Changes to a nanobody against a bacterial molybdate-binding protein

The starting design was a 122-residue nanobody (VHH), modelled against the substrate-binding protein of a bacterial molybdate ABC transporter. All structures and outcomes here were computed, so every statement about binding is a prediction and none is a measurement.

Target: MKVEATFSSTGNLYSQIKNGAPYDVFLSADEERPEILQKEGWTHGTFIYARGQAILWSANPSFCKAPTWQEALKNDRIKKIAIANTVTAPYGTAAMTALRKSGQWDALQSKLVIAQSIAQSFQYASTESVDAGFCALSAASTPEGRKGCFFRIPEAPDIVQAGCVAKNAKNSKAAELLSVFLMSDHAAQIKKKYGYR

Starting design: QVQLQESGGGLVQAGGSLRLSCAASGTNFSISVFGWYRQAPGKERELVASITGDGKTNYADSVKGRFTISRDNAKNTVYLQMNSLKPEDTAVYYCAVLDIREGPPLRFGFYWGQGTQVTVSS

Computed backbone of the complex, before any changes:
């Protein structure tokens, strides 16, 4: 018997569960969707499995010579900046929160290129379709991510990533042991290796 | 091929002790999570104890303080020490493993042993 777990964009996963997708464990990119699903009676056993971090990444090493991420964005040579959807993507929401805290949100509106996902935001930046992009810290550890540079964004909240168990899960016993694994030191080491905490 | 073989079951008087063993092969033993489940007649199979590859343990409330799960990495074996046994502990006990294969992405397999009967007489 094999456990089926899935990772998908938050909006896509929410829709899949409500339409009866055959997953036993659902790992979302945020806390909100699993909590809504549980309140609506579709799932139970909400748990936090990881905390992601937003960064500002560029393929151009000179971008990161500025003293801070806020100063890097003030450069007039920076014309386009990728950001994940600030309504539907938790990394986009986190980046927007940081931009508002720095007072730069309104000023940067004309430069923002909205991506459908955090992965697409990185794709735009790494293919140089934009000058820089708000990305996941985990992207910096990939072969393509290592070719560029990045700033950490202390002003961005962590992206809390929660999971839940589908109420109609076929493999509920396997899901019990998977949740135990996710809390182990081995899982913590794997999370750290890929830029999560 | 993952295989789990339980042993150590039997008939015991209330208040007695038994030690169950689960010999595992074909698993990534050091990272995989093991559980002991039990199924009494007419009941659903329930998790009674679990142990991670790094040795963290969890127990059902009904067995806390009486049962101890442990692992021996040298023998690829997981144990359930059952003390102060009660008639309500009578069940078929199953070893289960969540076999975990590292790599991008992580891969999981879930496997049962064949079970071993534990009968606690009053």
């Amino acid at each position: 018997m094999k456990v089926e777990a899935t990772f998908s964009s938050t909006g896509n996963l929410y829709s899949q569960i409500k339409n009866g997708a055959p997953y036993d464990v659902f790992l979302s990119a945020d806390e909100e969707r699993p909590e809504i699903l549980q309140k609506e009676g579709w799932t139970h056993g909400t748990f936090i499995y990881a905390r992601g971090q937003a960064i500002l990444w560029s393929a151009n090493p000179s971008f990161c010579k500025a003293p801070t991420w806020q100063e890097a964005l003030k450069n007039d040579r920076i014309k386009k900046i990728a950001i994940a959807n600030t309504v539907t993507a938790p990394y986009g929401t986190a980046a927007m929160t940081a931009l508002r805290k720095s007072g730069q949100w309104d000023a940067l509106q004309s430069k923002l290129v909205i991506a459908q996902s955090i992965a697409q935001s990185f794709q735009y930046a790494s293919t140089e379709s934009v000058d820089a992009g708000f990305c996941a810290l985990s992207a910096a550890s990939t072969p393509e991510g290592r070719k560029g540079c990045f700033f950490r964004i202390p002003e961005a909240p962590d992206i809390v990533q929660a999971g839940c168990v589908a109420k109609n899960a076929k493999n509920s016993k396997a899901a019990e042991l998977l949740s135990v694994f996710l809390m182990s030191d081995h899982a913590a080491q794997i999370k750290k290796k890929y830029g999560y905490r | 091929q993952v295989q789990l073989q339980e042993s150590g079951g039997g008939l015991v008087q209330a208040g007695g002790s038994l030690r169950l063993s689960c010999a595992a092969s074909g698993t990534n033993f050091s990272i995989s999570v093991f559980g002991w489940y039990r199924q009494a007649p007419g009941k659903e199979r329930e998790l009674v104890a679990s142990i991670t590859g790094d040795g963290k343990t969890n127990y059902a409330d009904s067995v806390k303080g009486r049962f101890t799960i442990s692992r021996d990495n040298a023998k690829n074996t997981v144990y359930l020490q059952m003390n102060s046994l009660k008639p309500e502990d009578t069940a078929v006990y199953y070893c289960a493993v969540l076999d975990i294969r590292e790599g991008p992405p992580l891969r999981f397999g879930f496997y049962w042993g064949q079970g071993t009967q534990v009968t606690v007489s009053s």

Numbering runs sequentially along each chain, without an antibody scheme. The nanobody lay along the target's helical stretch from K173 to I190. Binder V33, L47, L98, I100, F108 and F110 covered a nonpolar face made of target A174, L177, L178, V180 and F181. At one end, framework Y37, R45 and W112 gathered around target K173, and Y37 also hydrogen-bonded to target E176. At the other, binder I31 met target H186, binder L106 met target I190, and CDR2's D54 and K56 sat by target D185, with K56 forming a salt bridge.

1. F110L changed a CDR3 phenylalanine that rested on target K173, A174 and L177 and shared a backbone hydrogen bond with target M1. Predicted affinity stayed about level, and the working design was unchanged. The leucine kept K173 and A174 and reached target V3 and N171, but gave up L177 and the M1 bond. Binder Y37 also lost its bond to the target K173 backbone. A smaller hydrophobic side chain apparently served about as well as the ring.

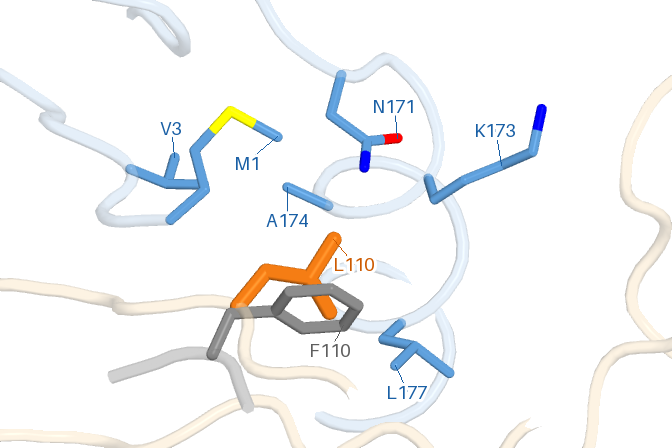
F110L beside target M1, V3, N171, K173, A174 and L177, with the old side chain in gray, the new one in orange and the target's residues in blue. Here and below, any dashes link polar atoms that lie close in one sampled model; the text follows the consensus of the predictions, so the two can differ.

2. E102L/P105E altered two CDR3 positions, where the glutamate had only grazed target I190 and the proline had no lasting contact. The pair was predicted to improve binding and became the working design. Binder L102 lay against target Y194, while E105 reached target F7, A29 and Q161. Between them, the backbone of G103 gained hydrogen bonds to target S138 and Y196. Binder I31 picked up target I190, and D54 lost both its bond to target D185 and its like-charge proximity to it. Leucine plausibly suited the aromatic surface, and removing proline may have let the loop settle differently, but neither change can be credited alone.

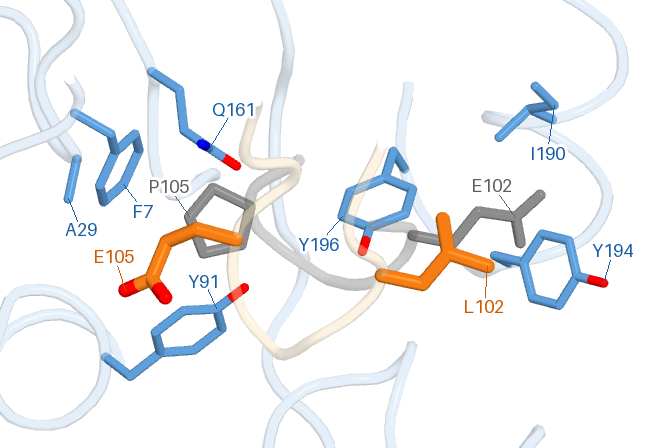
E102L/P105E near target F7, A29, Y91, Q161, I190, Y194 and Y196, with the old binder laid onto the new pose.

3. S50Q/R107Y replaced a CDR2 serine at the fringe of target L177 and V180, and a CDR3 arginine lying against target F7. Predicted affinity fell sharply, so both changes were dropped. The variant could not be placed reliably on the target, leaving no new contacts to read. A long polar amide may have fitted poorly beside that nonpolar patch, or the loop may have needed its arginine.

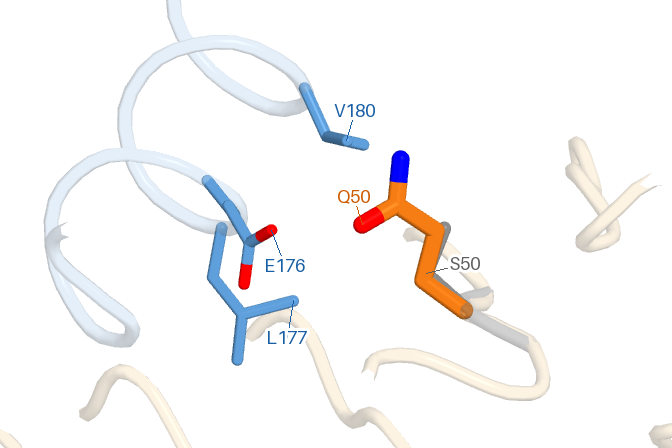
S50Q near target E176, L177 and V180, with the variant laid onto the earlier design's pose.

4. F110S returned to the CDR3 ring covering target K173, A174 and L177. This change was expected to hurt badly and was not kept. No dependable binding arrangement emerged. Since leucine had been tolerated in the starting design, the position probably needed hydrophobic bulk, which a small polar serine could not supply.

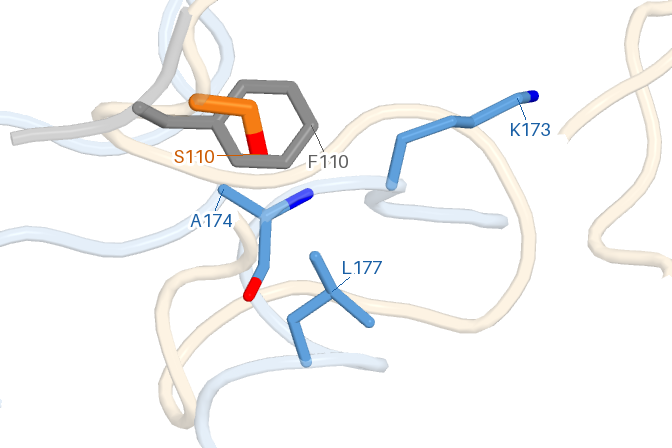
F110S with target K173, A174 and L177, the variant superposed on the earlier design's pose.

5. K56E reversed the charge of a CDR2 lysine that, in the working design, no longer held its salt bridge or any other persistent contact. Predicted affinity rose, and the change was carried forward. The glutamate only brushed target S184 and D185, but two hydrogen bonds appeared elsewhere, from the binder's G53 backbone to target H186 and from its L106 backbone to target Y49. Charge pairing did not explain the gain, since D185 is also acidic. A small adjustment in how the loops sat seems more likely.

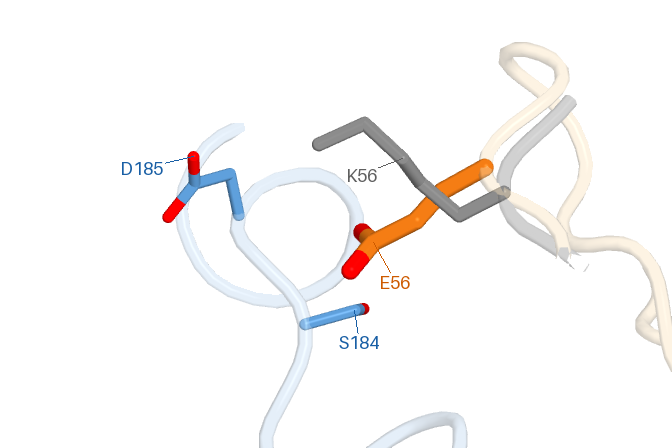
K56E next to target S184 and D185.

6. G109S added a side chain to a CDR3 glycine in faint contact with target F7. It was predicted to impair binding, so the glycine stayed. The serine found no regular partner, and the hydrogen bonds from binder Y37 to target E176 and from binder L106 to target Y49 disappeared. Glycine can adopt backbone angles that other residues find costly, and that freedom may have helped position its neighbours F108 and F110.

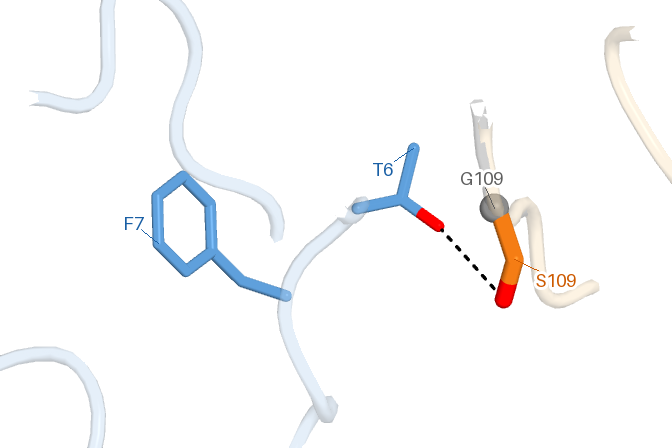
G109S near target T6 and F7.

7. I31L swapped the CDR1 isoleucine resting on target I190 for its isomer. The expected effect on binding was negligible, and the working design kept isoleucine. Leucine made the same contact, suggesting that branching mattered little here. The bond from binder Y37 to target E176 vanished again, this time at no evident cost.

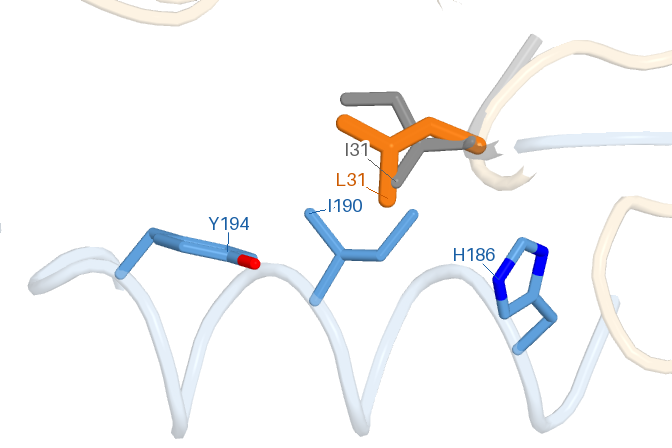
I31L among target H186, I190 and Y194.

8. P104D changed a CDR3 proline that nestled against target Y91, I118 and A136, with its backbone hydrogen-bonded to Y91. Predicted affinity dropped steeply, and the proline was retained. The modelling gave no trustworthy complex. Aspartate would have put a charge into a largely nonpolar site, where shedding its water is costly, and would also have removed the ring that restrained the backbone.

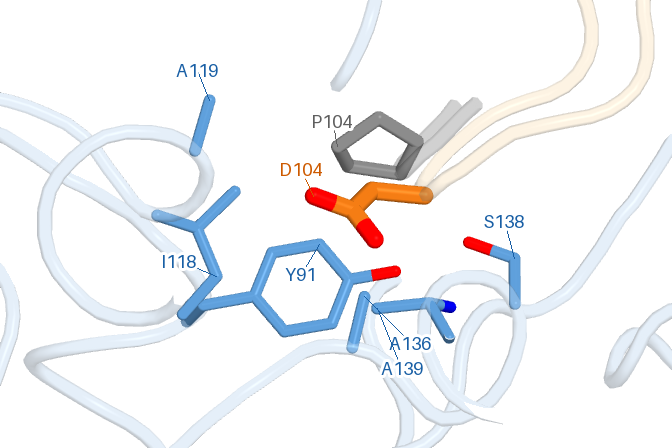
P104D near target Y91, I118, A119, A136, S138 and A139, with the variant placed on the earlier design's pose.

9. L102M exchanged the CDR3 leucine on target Y194 for a longer, more flexible side chain. It was expected neither to help nor to hurt, so leucine remained. Methionine spread across target I190, Y194 and Y196. The wider reach brought no advantage, perhaps because leucine already covered the useful part of that surface.

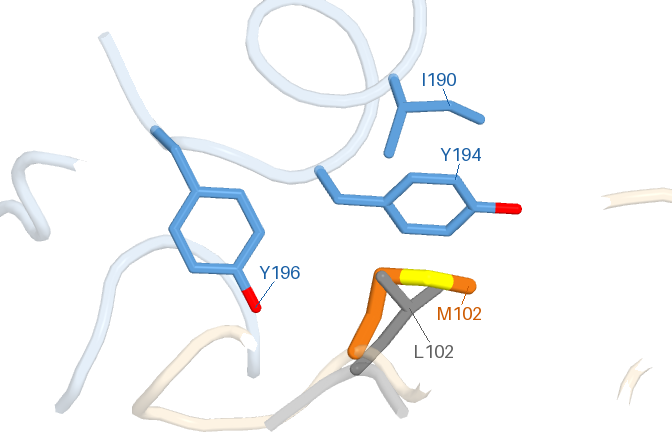
L102M with target I190, Y194 and Y196.

10. L106S shortened a CDR3 leucine that lay against target A50 and Y196 while its backbone hydrogen-bonded to target Y49 and Q161. The change was predicted to impair binding severely and was discarded. No convincing pose was found. Serine has the same backbone groups, so the likely problem was losing the nonpolar side chain that held them in place by the target's strands.

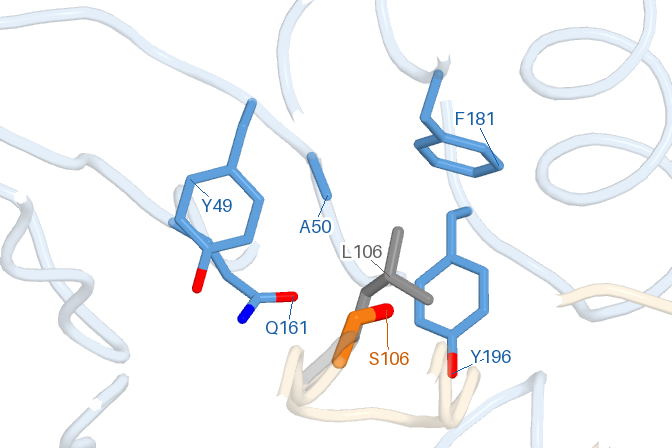
L106S near target Y49, A50, Q161, F181 and Y196, with the variant overlaid on the earlier design's pose.

11. D99E lengthened a CDR3 aspartate that had no consistent contact with the target. The change was expected to help, and it joined the working design. The glutamate had no consistent contact either, but binder L106 now also leaned on target Y49, while the Y37 bond to target E176 was lost. The contacts did not clearly explain the gain, though an indirect effect on CDR3's shape is possible.

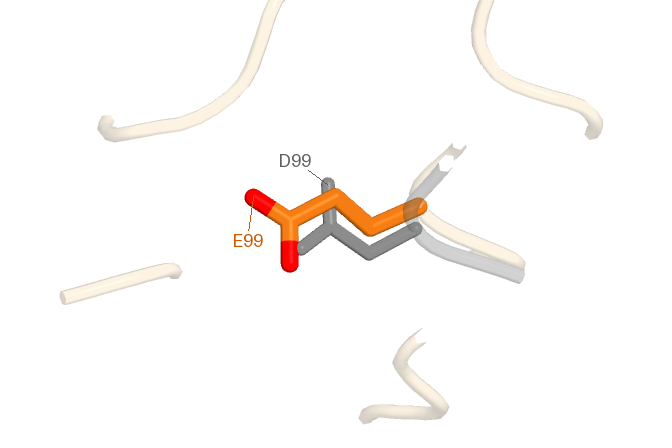
D99E, with no target residue close enough to be drawn.

12. I31L was tried again, now alongside E99, with the CDR1 isoleucine still on target I190. Predicted affinity held steady, and the change was left out. Leucine again took over the contact, supporting the view that either aliphatic shape suited this spot.

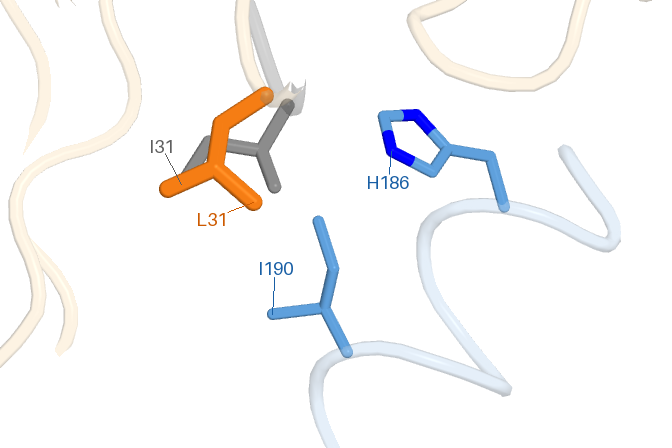
I31L beside target H186 and I190.

13. S50I/L102F enlarged the CDR2 serine touching target V180 and the CDR3 leucine touching target Y194. Together they made little difference to predicted binding and were not adopted. The nanobody shifted, bringing I50 to target M1 and F102 against target I190, K191, Y194 and Y196. Binder Y37 and R45 let go of target K173. In exchange, Y37 bonded to the backbone of target M1, the S30 backbone bonded to target H186, and I31 reached target F181. The new contacts seem to have roughly offset the lost ones.

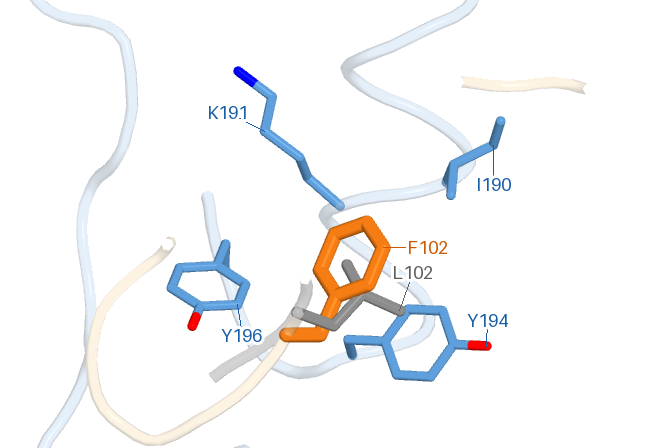
L102F with target I190, K191, Y194 and Y196.

14. N58G removed a CDR2 side chain that just skimmed target V180. Binding was predicted to be much the same, and the working design stood. Glycine made no stable contact, so the asparagine had probably contributed little.

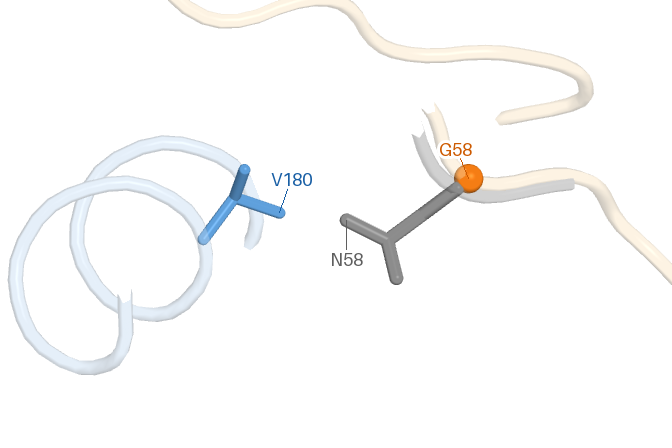
N58G near target V180.

15. L98Y/Y111H changed two CDR3 residues, a leucine seated on target L177, L178 and F181 and a tyrosine against target M1. Predicted affinity fell a long way, and neither change was kept. Y98 retained L178 and F181 but lost L177, and H111 had no enduring contact. The binder moved, with Y37 and R45 leaving target K173, while V33, I100 and L106 picked up target H186, I190 and K191, respectively. Tyrosine may have been too bulky for the leucine's place on the helix, although the histidine could also have been responsible.

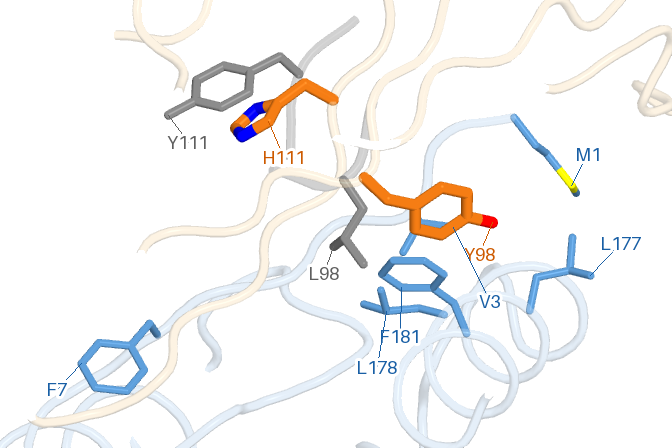
L98Y/Y111H near target M1, V3, F7, L177, L178 and F181.

The best design overall was variant 11, carrying K56E/D99E/E102L/P105E. Its predicted binding was far better than that of the starting design, with moderate confidence in the modelled interface.

Final design: QVQLQESGGGLVQAGGSLRLSCAASGTNFSISVFGWYRQAPGKERELVASITGDGETNYADSVKGRFTISRDNAKNTVYLQMNSLKPEDTAVYYCAVLEIRLGPELRFGFYWGQGTQVTVSS

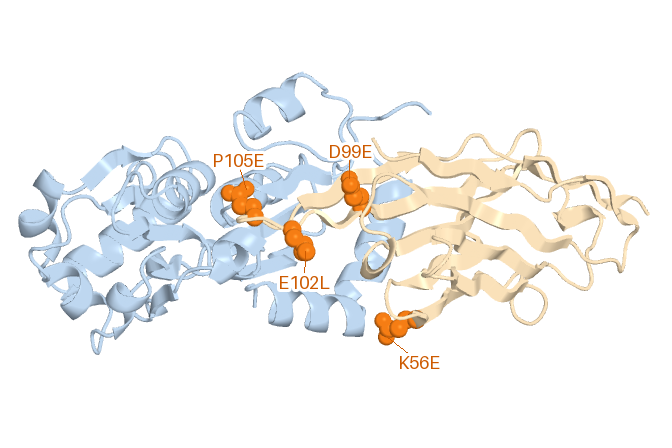
The whole final complex, with the target in pale blue, the binder in pale orange and the side chains that differ from the start as orange spheres.

On this target, the predictions favored hydrophobic cover over the helical face from A174 to F181, supplied by binder V33, L47, L98, I100, F108 and F110. Position 110 accepted phenylalanine or leucine. Framework Y37, R45 and W112 held target K173 in the final model, joined by a salt bridge from binder E44. They also favored a CDR3 tip with proline at 104 against target Y91, I118 and A136, and leucine at 106 against target Y49, A50 and Y196, with backbone hydrogen bonds from G103, P104 and L106. Binder position 102 suited a sizeable nonpolar residue facing target Y194, position 31 took either isoleucine or leucine, and position 58 needed no side chain. Glutamate was preferred at 56 and 99 for reasons the contacts left unclear, and at 105 it was tested only together with L102.

The predictions argued against small polar or charged replacements at binder positions 104, 106 and 110, and against serine in place of G109. S50Q/R107Y and L98Y/Y111H were also disfavored as pairs, without showing which member was at fault.